The target is eukaryotic translation elongation factor 1 epsilon-1, a small component of the multi-tRNA synthetase complex, and the binder is a helical miniprotein of 64 residues.

Target sequence: MMALRELSSLEKSLGLKNPNKYCTQGDKKVPVLHSNNGPSLVGLVTIATHLVQEAKRPELLGGSAEHKALVQQWLEYRLTKVDGCHKDDIKTILKDLNSYLEDKVYLAGNQFTLADTLMYYGIHHIIVDLAIQEKEKHMNVTRWFDHVQHYTGVRHHLPPVVVLRNRVYTSGHH

Starting binder: MYEGLPAEELEALLEEELDRGGDPEIVRELAAAAMFKLRKEYGEARYLKKAVRLYEFFQAKAAQ

The site is largely helical. It runs from target E66, A69 and L70, past Q72, Q73 and E76, to the aromatics W74, Y77 and Y100, with K81, D96 and K104 adding charge. The binder meets it mainly with helices 2 and 3. All structures here are computed, and every statement about binding comes from a prediction of the interface, not a measurement.

Each round alters the best design so far, the parent. Replacements are always in the binder.

## Round 1: E3R

With E3R, predicted affinity roughly matches the parent's. Binder E3, in a loop, forms a salt bridge with target K81, whereas the arginine only grazes target T92. That bridge seems dispensable here, and the parent stays.

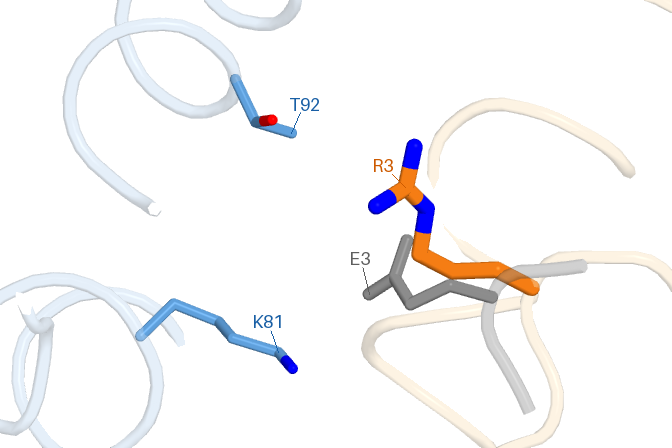
E3R near target K81 and T92, with the old side chain gray, the new one orange and target residues blue. Here and below, any dashes link polar atoms that lie close in one sampled model; a bond that most other predictions lack is treated as absent in the text.

## Round 2: R28N, R39H, E44Y and Y47R

These four together give weaker computed binding. In the parent, R28 pairs with target E76 and rests on T80, R39 lies against Y100, E44 brushes K104, and Y47 contacts L70 and hydrogen-bonds to Q73. The variant cannot be placed reliably, so we cannot read its contacts or blame any one replacement.

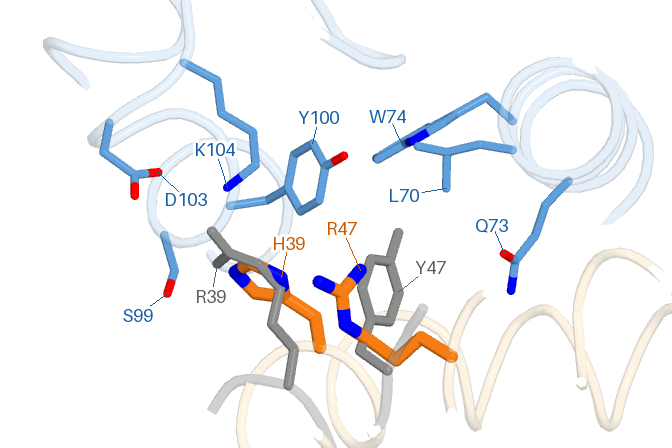
R39H and Y47R, with target L70, Q73, Y100 and K104 among the residues drawn.

## Round 3: R39I

R39I likely makes a much tighter binder. The arginine on helix 2 lies against target Y100 but brings its positive charge close to K104. Isoleucine keeps the ring contact with a compact hydrocarbon side chain, presumably relieving the repulsion. On helix 3, binder A51 and L54 also gain contacts with target A69 and Q73, respectively. This becomes the parent.

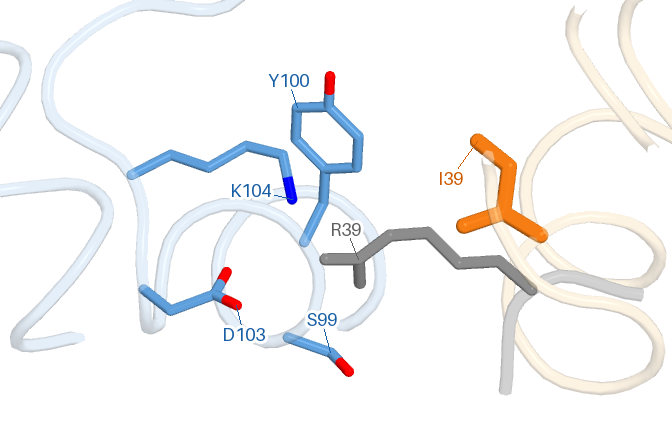
R39I beside target S99, Y100, D103 and K104.

## Round 4: K40E

In the K40E variant, the modelled hold on the target is essentially unchanged. The helix 2 lysine has no lasting contact. Glutamate sits near the like charge of target D96, while binder E44 gains a hydrogen bond to Y100. These effects may be small or may cancel, and K40 is kept.

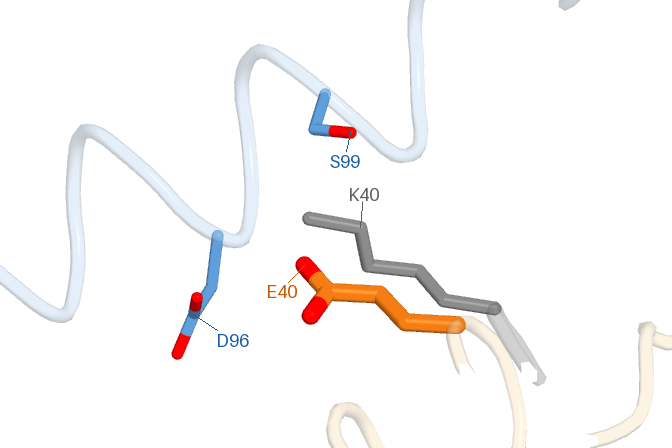
K40E near target D96 and S99.

## Round 5: L54S

L54S lowers predicted affinity. The leucine on helix 3 packs against target Q73, which the shorter serine scarcely reaches. Glutamine has methylene groups behind its polar tip, and covering them with a nonpolar side chain appears worthwhile. L54 stays.

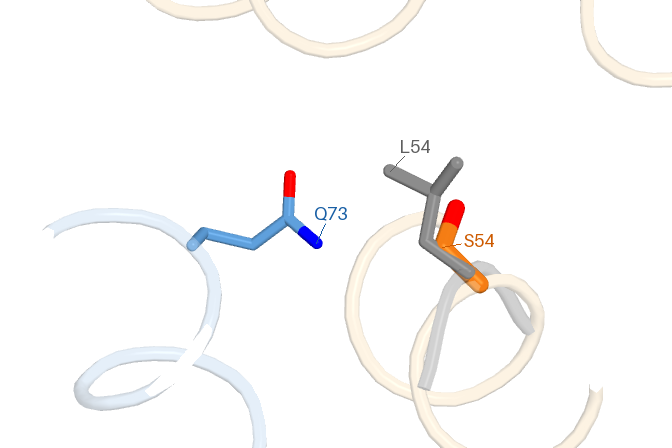
L54S beside target Q73.

## Round 6: A32D, I39Y, Y47Q and V52L

Computed binding is far weaker for this set, although each new residue finds partners. A32 rests on target T80 and K81; the aspartate lies on Y77 and hydrogen-bonds to T80. Y39 reaches beyond Y100 to K104 and hydrogen-bonds to D103. Q47 replaces a light touch on L70 and Q73 with packing on L70 and a hydrogen bond to Y100, and L52 extends from E66 to A65 and A69.

However, the binder shifts, losing its salt bridges from R28 to target E76 and from E44 to target K104. The new contacts apparently do not make up for the altered fit, and none is carried forward.

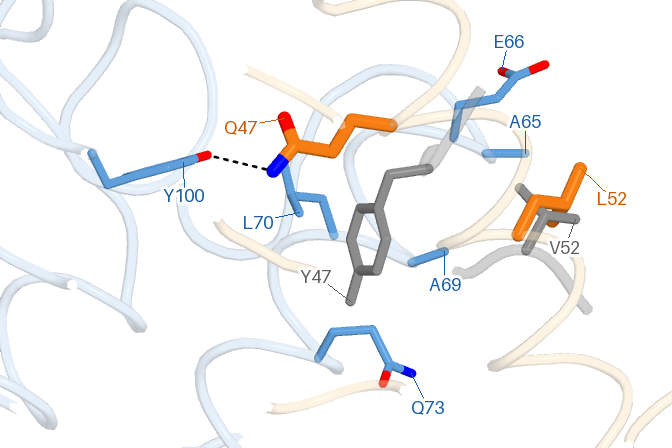
V52L and Y47Q among target A65, E66, A69, L70, Q73 and Y100.

## Round 7: Y47F

Y47F probably loosens binding. In this parent the helix 3 tyrosine only skims target L70 and Q73. Phenylalanine settles against Q73, while binder M35 loses its contact with that residue. Removing the hydroxyl may let the ring move at the methionine's expense. Y47 stays.

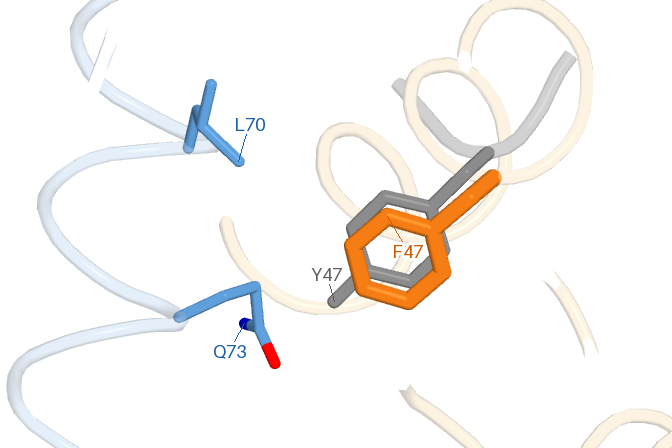
Y47F beside target L70 and Q73.

## Round 8: M35N

With M35N, the predicted hold is much weaker. Methionine reaches from helix 2 to target Q73, W74 and Y77, and its flexible, sulfur-containing chain suits aromatic faces. Asparagine is shorter and polar, and the variant has no dependable placement. I infer that this patch needs nonpolar cover, and M35 remains.

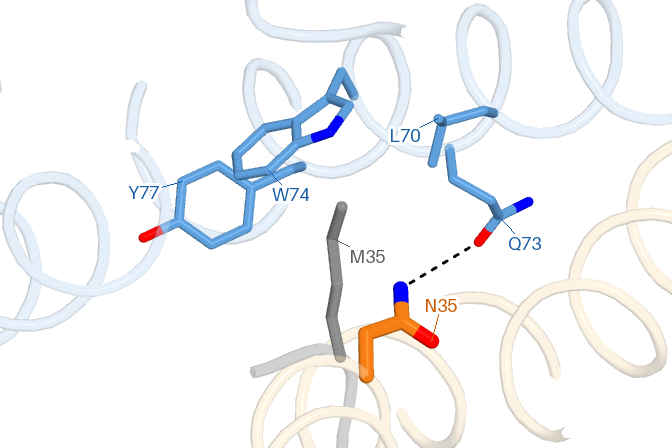
M35N with target L70, Q73, W74 and Y77.

## Round 9: V52F

For V52F, predicted affinity falls. The helix 3 valine rests on target E66, whereas the ring lies on A65 and A69. Binder L48 also loses E66, though binder E44 gains a hydrogen bond to Y100. The extra bulk plausibly disturbs the fit around E66, so valine is retained.

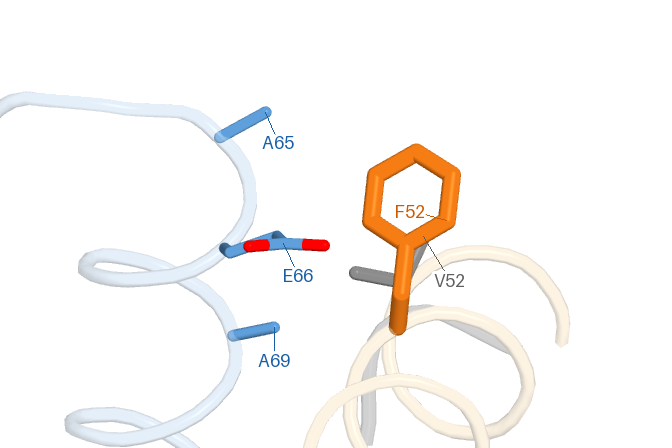
V52F beside target A65, E66 and A69.

## Round 10: K40S

K40S leaves computed binding about where it was. Neither lysine nor serine makes a steady target contact. Together with the glutamate result, this suggests that position 40 is fairly indifferent to charge. The parent stands.

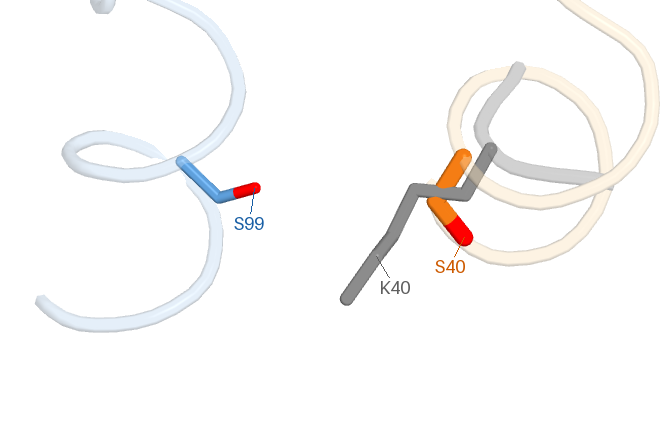
K40S near target S99.

## Round 11: A33N

A33N is expected to tighten binding. The helix 2 alanine has no regular partner, but asparagine reaches target K81 with a hydrogen bond, a natural pairing of amide oxygen and lysine amine. That bond probably explains the gain, even though binder E3 now lies near the like charge of target D89. N33 is carried forward.

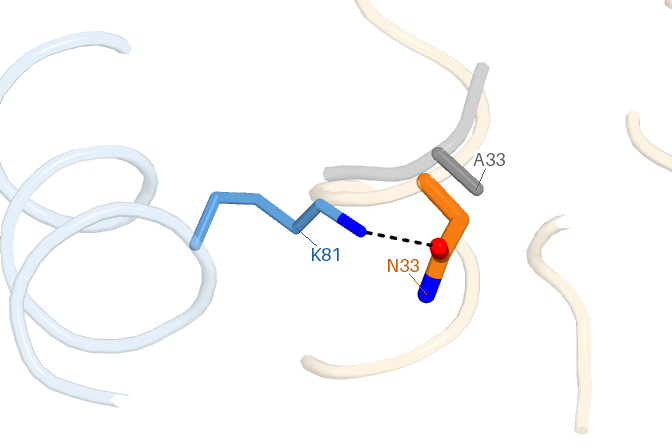
A33N beside target K81.

## Round 12: M1S, G4D, A12R and F58R

In this variant the modelled hold is stronger. Loop positions 1 and 4 and helix 1 position 12 make no steady target contact before or after. F58 on helix 3 makes none either, but arginine packs against target Q72 and E76 and forms a salt bridge with E76. That is the most visible explanation, although F58R is not tested alone. All four pass into the new parent.

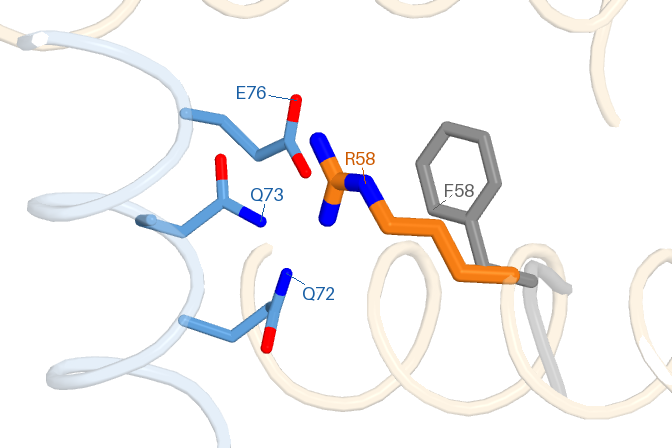
F58R with target Q72, Q73 and E76.

## Round 13: A31L, L38F, Y55F and R58F

Predicted affinity drops sharply with these four. On helix 2, position 31 still only brushes target Q73, and position 38 remains out of contact. F55 keeps the tyrosine's contacts with A69 and Q72 but loses K68. F58 gives up Q72 and the salt bridge, hardly reaching E76.

Binder E3 and N33 also lose their bonds to target K81, and M35 loses Q73. The damage is too widespread to assign to one replacement, and the parent stays.

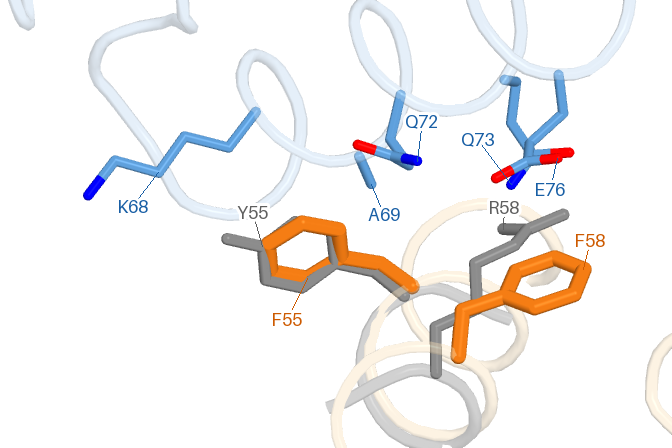
Y55F and R58F with target K68, A69, Q72, Q73 and E76.

## Round 14: A31S

Computed binding is about the same for A31S. Both small side chains just graze target Q73. Binder Y47 gains a hydrogen bond to Q73 without evident benefit, and A31 is kept.

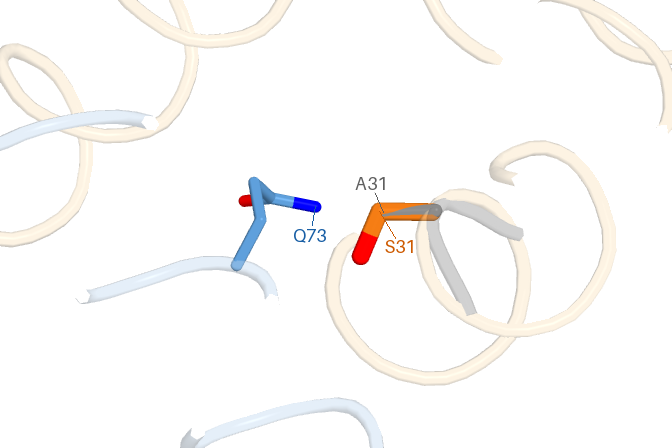
A31S beside target Q73.

## Round 15: A45E

A45E likely makes the binder neither tighter nor looser. This helix 3 position has no steady contact with either side chain, so the added charge presumably faces solvent. It is not adopted.

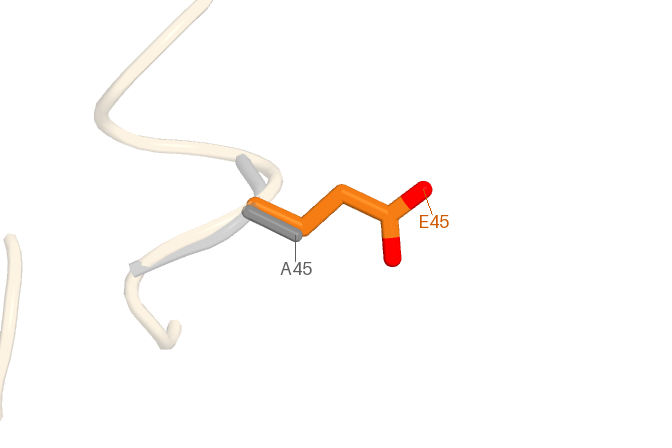
A45E, with no target residue close enough to draw.

## Round 16: E8A

With E8A, the predicted hold barely changes. Position 8 lies on helix 1, away from the interface, and neither glutamate nor alanine engages the target. The parent remains.

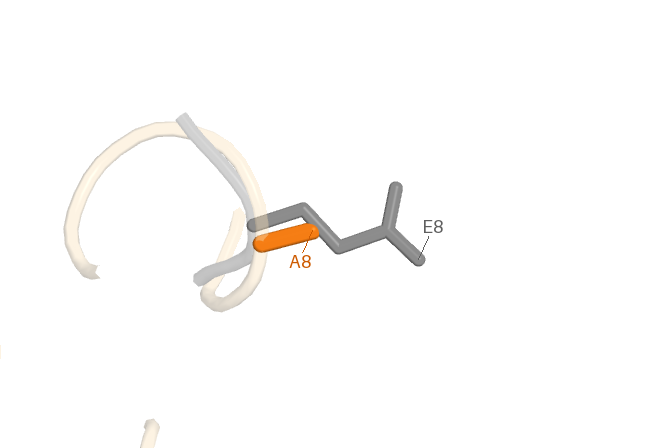
E8A, with no target residue within drawing range.

## Round 17: L48V

L48V gives a predicted affinity close to the parent's. The helix 3 leucine spans target E66 and L70, while valine keeps only E66. Binder Y47 now packs on L70 and binder E44 on Y100, which may compensate for the shorter side chain. L48 stays.

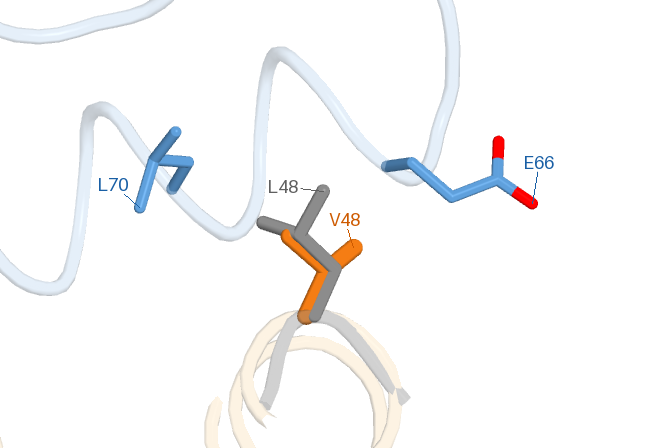
L48V beside target E66 and L70.

## Round 18: Y47E

For Y47E, computed binding is far weaker. The tyrosine only skims target L70 and Q73, yet with glutamate no reliable complex emerges. A charge beside L70 may be costly, or the ring may support the binder's own packing. Those light contacts alone do not explain so large a loss. Y47 is retained.

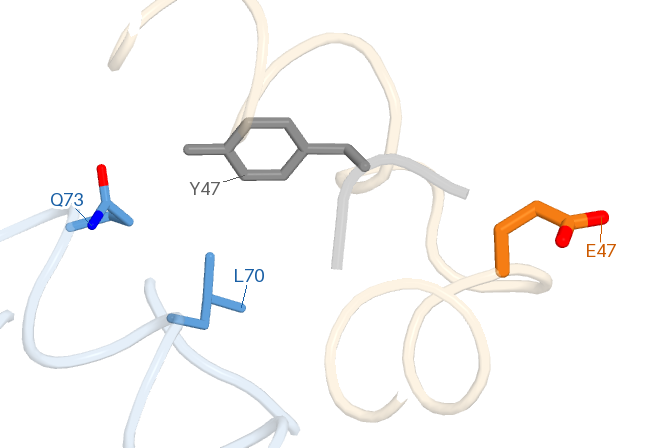
Y47E near target L70 and Q73, with the variant laid onto the earlier design's pose.

## Round 19: A31E, E44Y, V52I and R58L

This combination is predicted to bind much more loosely. In the parent, A31 brushes target Q73, V52 rests on E66, and E44 and R58 form salt bridges with K104 and E76, respectively. Neither tyrosine nor leucine can preserve such a bridge, but the variant's placement is too uncertain to identify a cause. The parent stays.

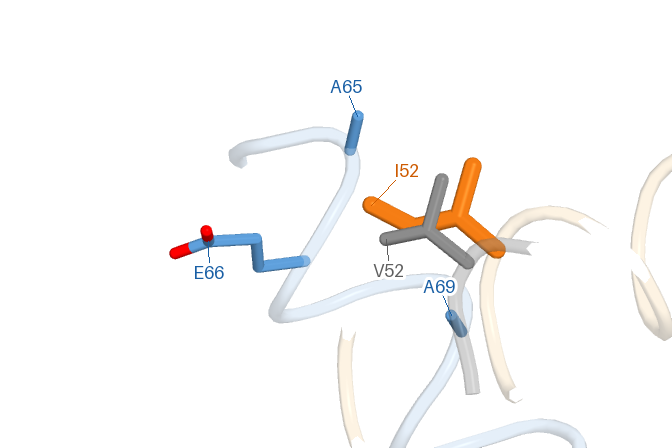
V52I beside target A65, E66 and A69.

## What the target wants

The best design comes from round 12 and carries M1S, G4D, A12R, A33N, R39I and F58R. It is predicted to bind far better than the start, with a confidently modelled interface.

Final binder: SYEDLPAEELERLLEEELDRGGDPEIVRELAANAMFKLIKEYGEARYLKKAVRLYEFRQAKAAQ

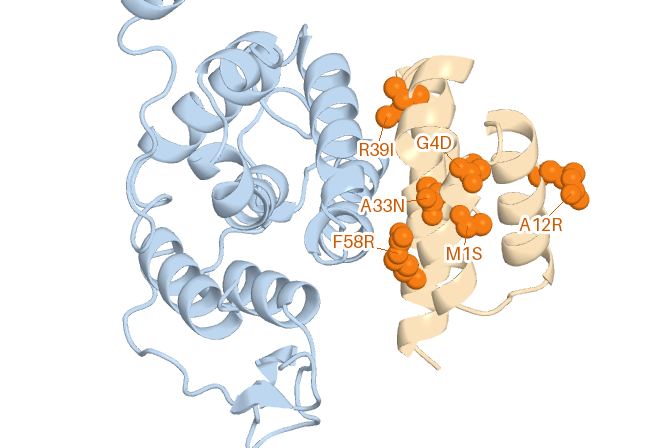
The final complex, with the target pale blue, the binder pale orange and side chains that differ from the start as orange spheres.

The predictions favor nonpolar cover from helix 2 over the target's aromatics. Binder M35 lies on W74 and Y77, I39 on Y100, and F36, which is never varied, spans all three. On helix 3 they favor leucine at 54 against target Q73, valine over phenylalanine at 52, and tyrosine at 47 despite its light contact. Binder A51 and Y55 cover target A69, while position 48 accepts leucine or valine.

Around this core, they favor matched polar partners: asparagine at 33 for target K81 and, less certainly, arginine at 58 for target E76. Binder E44 pairs with target K104, though its contribution is never isolated. Positions 3, 8, 31, 40 and 45 tolerate the single replacements tried.

They disfavor a positive charge at 39 next to target K104, short polar side chains at 35 or 54, glutamate or phenylalanine at 47, and added contacts that come at the cost of the existing fit.